The starting design is a 91-residue minibinder that lies against its target, a type VI secretion protein from Pseudomonadota, through its third and fourth helices.

Target sequence: MPIVDLVQRNEARRPPEDQRFLLSSFPAPDNDQPPRLVISAPALGALPPRPYLAISCESKISRLQLVLDEPAKPNKIRIQLFKDERPVSAAYQWQVLDDAGLVVDAGRGLQAISLLRNMGGGQRLRLESDYPRLHGLVFDAEGLGELIEQERQACRW

Starting sequence: SLEELKRILKKAISSMSKKERKRFKKMVEKALEKAKEGDKEEEGDYKQDIAEVLEDNLDDKEVALEIYEKVPFMPPEDALRIILEEVEKAL

Here is the predicted structure of the unmutated complex.
Amino acid sequence: MPIVDLVQRNEARRPPEDQRFLLSSFPAPDNDQPPRLVISAPALGALPPRPYLAISCESKISRLQLVLDEPAKPNKIRIQLFKDERPVSAAYQWQVLDDAGLVVDAGRGLQAISLLRNMGGGQRLRLESDYPRLHGLVFDAEGLGELIEQERQACRW
Amino acid sequence: SLEELKRILKKAISSMSKKERKRFKKMVEKALEKAKEGDKEEEGDYKQDIAEVLEDNLDDKEVALEIYEKVPFMPPEDALRIILEEVEKAL
Repeated sequence: MPIVDLVQRNEARRPPEDQRFLLSSFPAPDNDQPPRLVISAPALGALPPRPYLAISCESKISRLQLVLDEPAKPNKIRIQLFKDERPVSAAYQWQVLDDAGLVVDAGRGLQAISLLRNMGGGQRLRLESDYPRLHGLVFDAEGLGELIEQERQACRW
Repeated sequence: SLEELKRILKKAISSMSKKERKRFKKMVEKALEKAKEGDKEEEGDYKQDIAEVLEDNLDDKEVALEIYEKVPFMPPEDALRIILEEVEKAL
């Protein structure tokens, strides 16, 4: 099941007044695999359809991705993530995945884990980007560190 | 800082066997040749090749993450030359 569908399912469970990151567990396609974890939150101040920031674990692969409300035109988007106005990393190009242009992926392996291990413990996440629809987006990160710890344990990093 | 990157690299490399160091050197050289051929003006993921080399050669993920995070934001060729220099010193 694509990440866009899982985020939509996760967000359908969201209490209306709570915009913080929400964790859900979904059955794996194979009965032998552990459940897929998805942590997502909407961009603050927007009504649906709106972008979401998503963290996932599938088959021990961690991902940090933006799920867009409409296809992106470029195939690479420069993004810098900030936690409480301090950079989580320097800016770099995230990849727009080929599946309809709705997923902007931060990378895998050390790239994703480096961001994830530095994203918790703050109140706000904010994006700076060369893509105007992503520039300035803010996410409520209160409690995110605890959710990332669950993802870390499930994805074994 | 560059000094801190070199310190962490030296520690990580010192835990490798001579065979592992030679393999690491070869992978860094391969990544360096790839970086020389590319036009990096088009803003690729400049640290992706570095991340892959570190992940493939360092068993301790925490050390690999520390090295990855200390690599300055510079052209991949320059970053890879720093890493290559440290592994060559250990051979």

The binder's Ala51, Leu54, Glu55, Ala64, Leu65 and Tyr68 gather around Leu110 on a target helix. Along that helix, binder Glu62 and Glu69 form salt bridges with Arg117. Farther out, binder Glu43 pairs with target Arg78, and binder Phe73 rests on target Ala90. All structures and binding effects here are computed, not measured, and could be mistaken.

Were the binder to take on Ala51→Leu in the first trial, the predicted result would be a loss of binding. Ala51 sits in helix 3 against target Leu110, and with leucine there the binder has no reliable placement. The larger side chain probably lacks room.

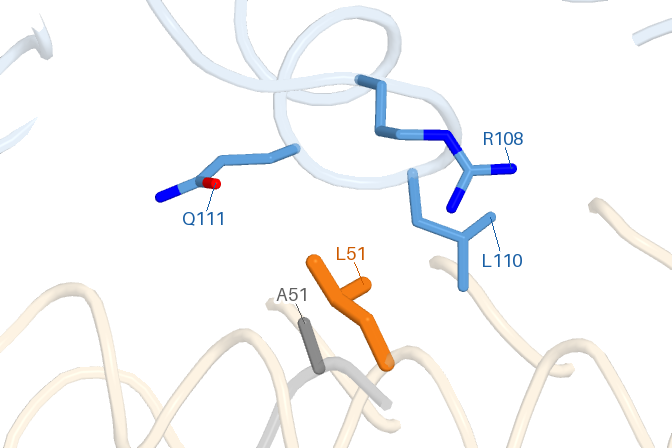
Ala51→Leu near target Arg108, Leu110 and Gln111, with the old side chain gray, the new one orange and target residues blue. Here and below, any dashes link polar atoms that lie close in one sampled model; the text follows the consensus of the predictions, so the two can differ.

When Glu69→Ser is applied, modelled contact with the target should weaken. From helix 4, Glu69 hydrogen-bonds to target Ser114 and Asn118 and pairs with Arg117. Serine is short and uncharged, so it cannot supply that salt bridge, which may be why the variant's position is uncertain.

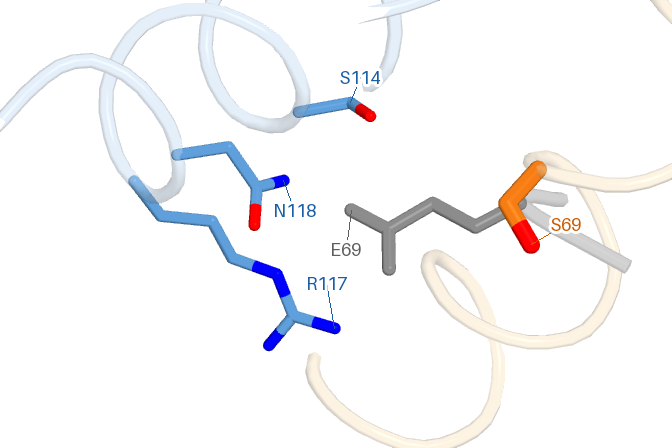
Glu69→Ser, laid onto the earlier design's pose, with target Ser114, Arg117 and Asn118.

Predicted binding after Glu43→Trp + Leu65→Lys + Phe73→Gly is far worse than that of the running best. No dependable complex emerges. The replacements remove the acid facing target Arg78, put a positive charge on the patch of Leu110, Ile113 and Arg117, and strip away the ring on Ala90. Any of them could be responsible.

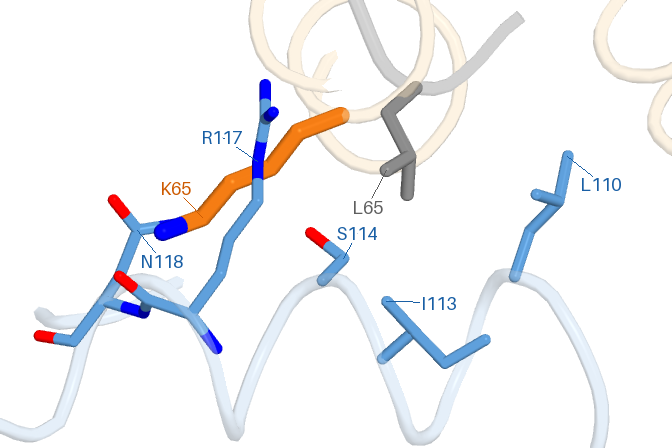
Leu65→Lys, laid onto the earlier design's pose, with target Leu110, Ile113, Ser114, Arg117 and Asn118.

Were the binder to take on Glu55→Lys, a loss of binding would be expected. Glu55, in helix 3, lies against target Gly109 and Leu110, while the lysine variant cannot be placed with confidence. Glu55 has no salt bridge to lose, but a positive charge may be unwelcome on this arginine-rich face.

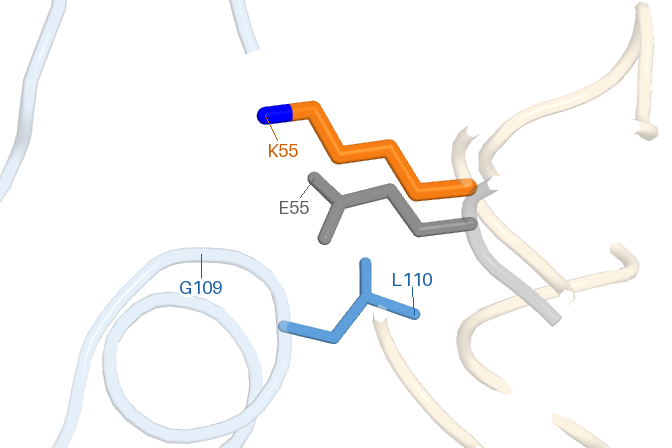
Glu55→Lys with target Gly109 and Leu110.

When Glu41→Gln + Lys47→Tyr is applied, predicted contact with the target should strengthen greatly. Neither original residue holds a steady contact. Gln41, in a loop, only grazes target Lys76 and Gln93, whereas Tyr47 in helix 3 packs against target Tyr92. Elsewhere, binder Glu52 gains a salt bridge to Arg108, and Glu69 loses its hydrogen bond to Ser114. The aromatic pairing is a plausible source of the gain, though neither replacement is tested alone. Both are carried forward.

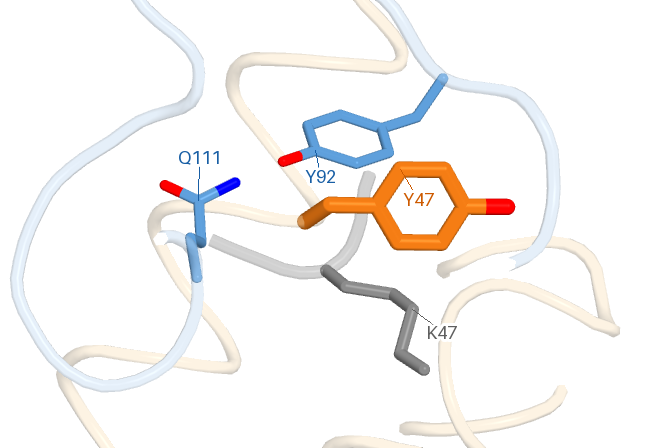
Lys47→Tyr with target Tyr92 and Gln111.

Computed binding after Glu69→Asp is better than that of the running best, and the replacement is kept. Aspartate holds on to target Arg117 and Asn118 and restores the hydrogen bond to Ser114. Unlike serine, it preserves the charge, and its shorter reach seems to suit these polar partners better than glutamate's.

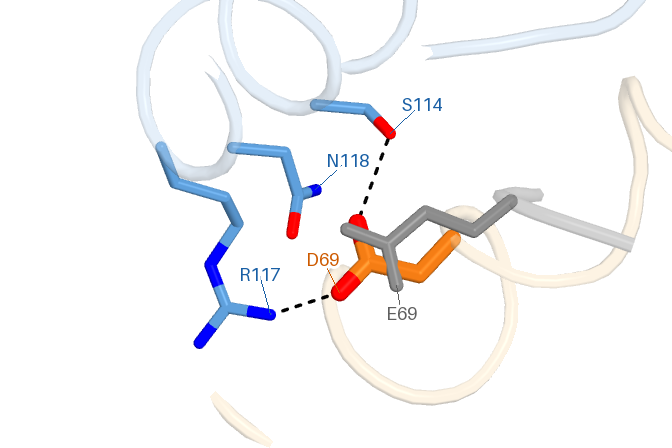
Glu69→Asp with target Ser114, Arg117 and Asn118.

Were the binder to take on Gln48→Asp + Leu54→Phe + Phe73→His, the predicted result would be a large loss of binding. In the running best, Gln48 hydrogen-bonds to the backbone of target Arg108, Leu54 leans on Leu110, and Phe73 covers the loop from Pro87 to Ser89. The variant has no convincing pose. Loss of the amide, crowding at Leu110 and a more polar ring on the loop are all possible causes.

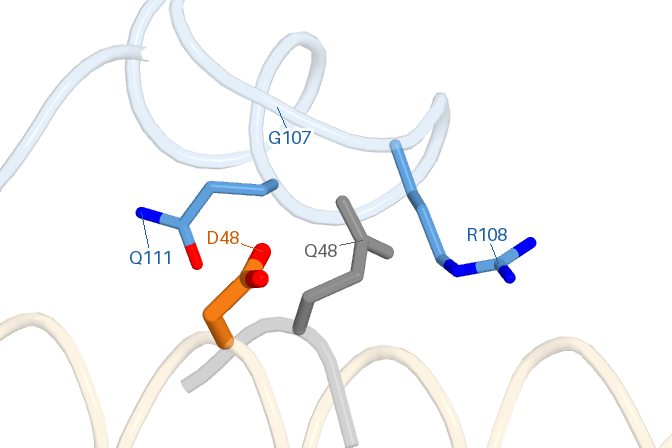
Gln48→Asp with target Gly107, Arg108 and Gln111.

When Lys61→Met + Ala64→Ser + Phe73→Val is applied, modelled contact should weaken sharply. All three lie in helix 4. Lys61 touches target Trp157 and the backbone of Arg156, but Met61 turns to Leu110 and Ile113. Ser64 presses on Leu110, which alanine only skims, and Val73 loses hold of the target loop. The binder shifts, breaking its salt bridges to Lys76 and Arg78, and the new packing apparently does not compensate.

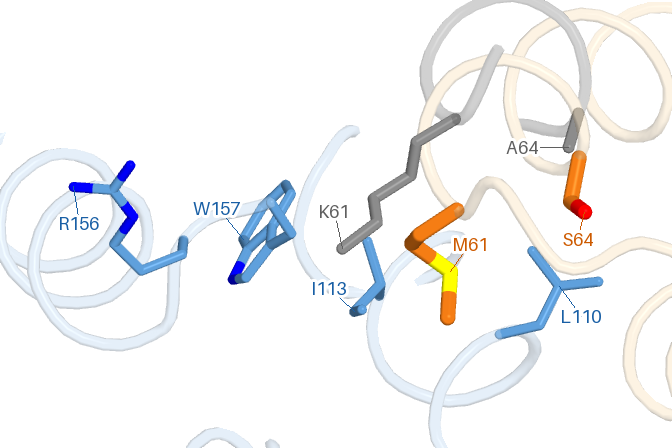
Lys61→Met + Ala64→Ser with target Leu110, Ile113, Arg156 and Trp157.

Predicted binding after Pro72→Leu is better than that of the running best, so leucine stays. Both residues pack on target Ser89 and share a backbone hydrogen bond with Ala90. Elsewhere, binder Glu55 gains a hydrogen bond to the Leu110 backbone, and Gly44 loses one to Gln111. These contacts do not clearly explain the gain, though leucine offers more nonpolar surface and generally suits a helix better than proline.

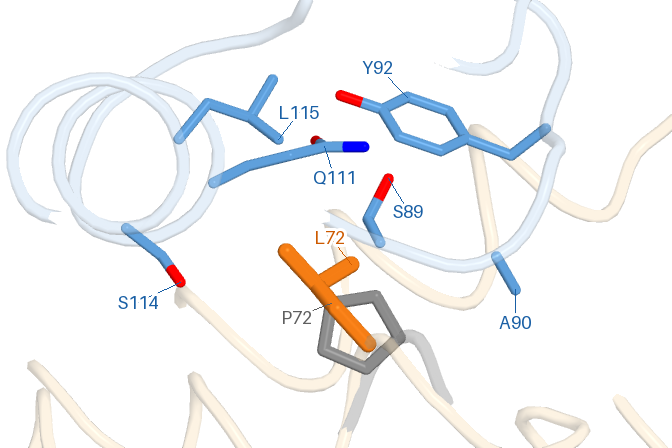
Pro72→Leu with target Ser89, Ala90, Tyr92, Gln111, Ser114 and Leu115.

Were the binder to take on Gln41→Ser + Ala51→Gly + Glu52→Asp, the computed result would be an improvement in binding. Ser41 stays at the fringe of target Lys76 and Gln93, Gly51 just brushes Leu110, and Asp52 keeps the salt bridge to Arg108. Some contacts with Leu110 and Gln111 even disappear, so the gain has no evident structural cause, although a small residue at 51 fits with the earlier leucine result. All three join the running best.

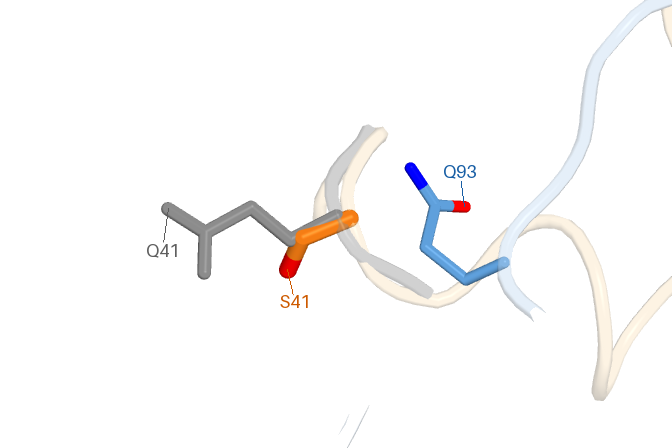
Gln41→Ser with target Gln93.

When Asp69→Glu is applied, predicted contact should weaken markedly. The restored glutamate still engages target Arg117 and Asn118, but it rests against Ser114 without hydrogen-bonding to it. Binder Leu72 also loses the packing it now has on target Leu115. This supports the inference that the length of the acid matters as well as its charge.

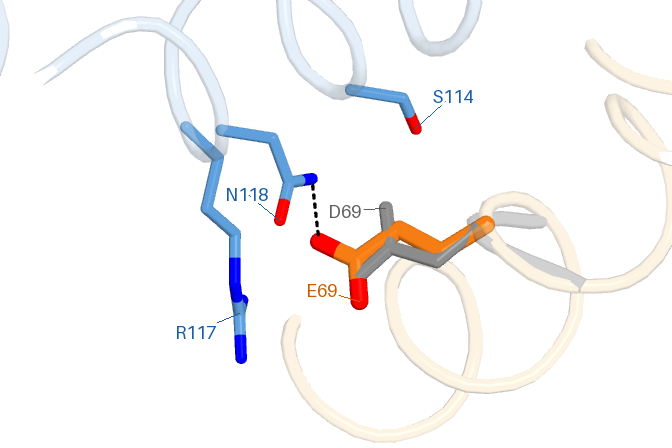
Asp69→Glu with target Ser114, Arg117 and Asn118.

Modelled binding after Glu42→Arg + Leu54→Val + Leu72→Val is on par with that of the running best, which is retained. Arg42 trades a salt bridge with target Lys76 for a like charge beside it. Val54 still meets Leu110, and Val72 keeps Ser89 and Ala90 but falls short of Leu115. New hydrogen bonds from the binder's backbone to Lys76 and Gln93 may offset the losses.

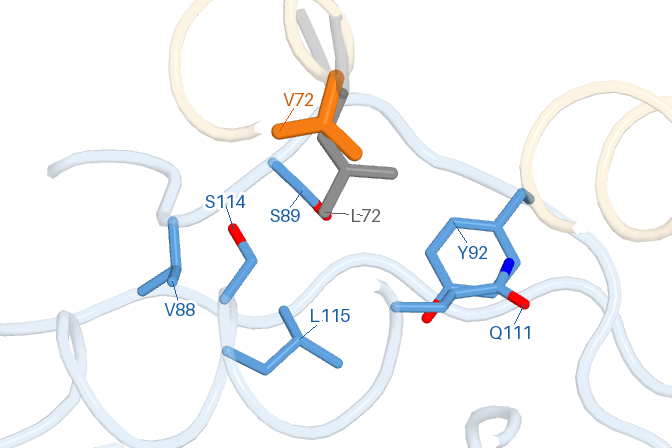
Leu72→Val with target Val88, Ser89, Tyr92, Gln111, Ser114 and Leu115.

Were the binder to take on Glu66→Lys, essentially no change in binding would be expected. Either side chain at this helix 4 position makes only glancing contact with target Arg117, which probably explains why reversing the charge matters so little. The running best keeps Glu66.

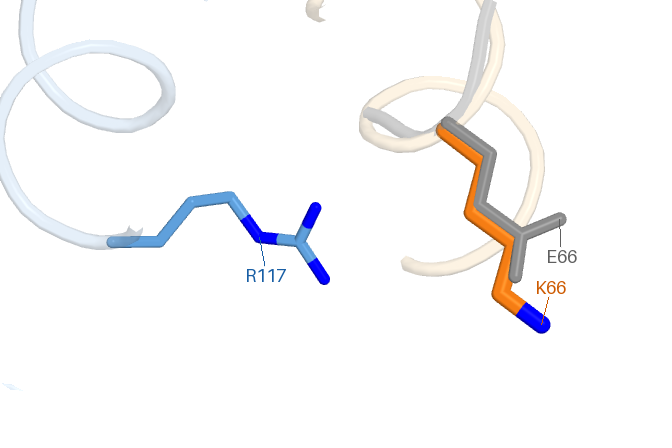
Glu66→Lys with target Arg117.

When Gly51→Thr + Glu62→Phe is applied, computed contact should weaken substantially. Thr51 presses against target Leu110 and Gln111, while Phe62 gives up the salt bridge to Arg117 and finds no lasting partner. Binder Glu42 also parts from Lys76. Crowding at 51, the missing acid at 62, or both could account for the loss.

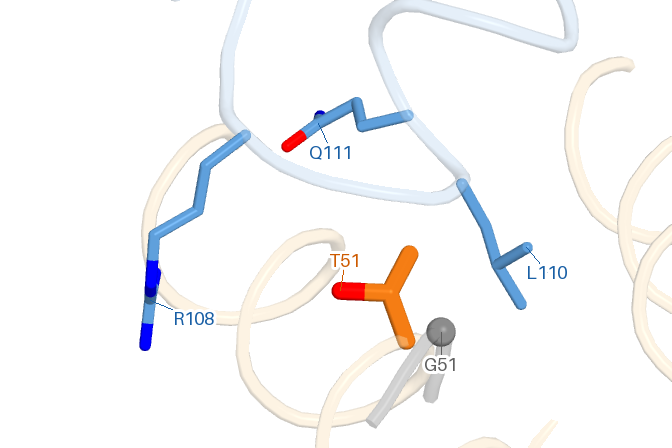
Gly51→Thr with target Arg108, Leu110 and Gln111.

Predicted binding after Glu42→Arg alone is about level with that of the running best, and the replacement is not adopted. The salt bridge from this binder loop to target Lys76 gives way to a faint touch, while the backbone of binder Ser41 picks up a hydrogen bond to the same lysine. That salt bridge therefore seems dispensable.

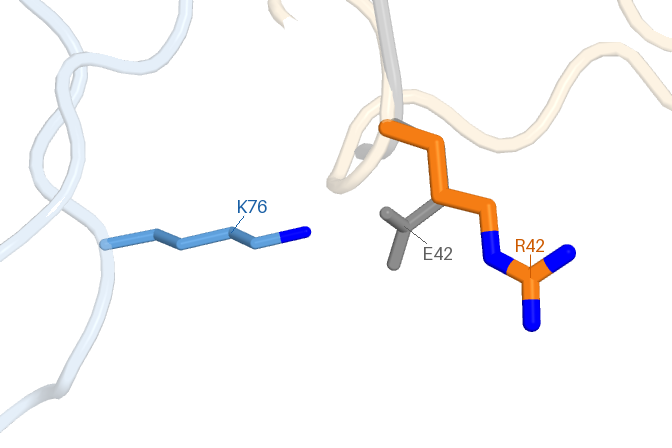
Glu42→Arg with target Lys76.

Were the binder to take on Phe73→Trp, the predicted result would be a large loss of binding. Tryptophan lies on target Pro87, Val88 and Ser89 just as phenylalanine does, so the contacts leave the drop unexplained. The loop may favor phenylalanine's particular size and shape. Glycine, histidine and valine here also appear in much poorer designs, though always alongside other replacements.

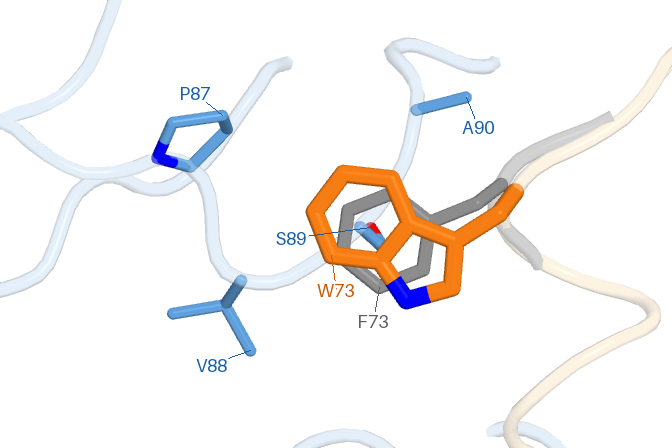
Phe73→Trp with target Pro87, Val88, Ser89 and Ala90.

The best design overall comes from the tenth trial and carries Glu41→Ser + Lys47→Tyr + Ala51→Gly + Glu52→Asp + Glu69→Asp + Pro72→Leu relative to the start. It is predicted to bind far better than the starting design, and its interface is modelled with confidence.

Final sequence: SLEELKRILKKAISSMSKKERKRFKKMVEKALEKAKEGDKSEEGDYYQDIGDVLEDNLDDKEVALEIYDKVLFMPPEDALRIILEEVEKAL

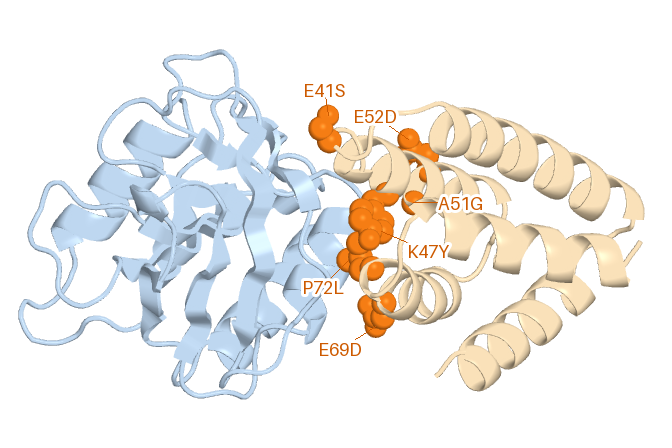
The whole final complex, with the target pale blue, the binder pale orange and the side chains that differ from the start as orange spheres.

Against this target, the predictions favor a nonpolar core around Leu110 and Ile113, supplied by binder Leu54, Leu65 and Tyr68, with a very small residue at binder position 51. Beside that core, they favor tyrosine at 47 against target Tyr92, leucine at 72 against Ser89 and Leu115, and phenylalanine at 73 on the Pro87 to Ser89 loop. The target's arginines are met by acids, above all a short aspartate at 69 that joins Arg117, Ser114 and Asn118. Binder Glu62 also faces Arg117, Asp52 faces Arg108 and Glu43 faces Arg78, while Gln48 bonds to the Arg108 backbone, although none of these four is tested alone.

The predictions argue against bulk at binder position 51, lysine at 55, serine or glutamate at 69, and tryptophan at 73. Charge at the peripheral positions 42 and 66 appears to matter little.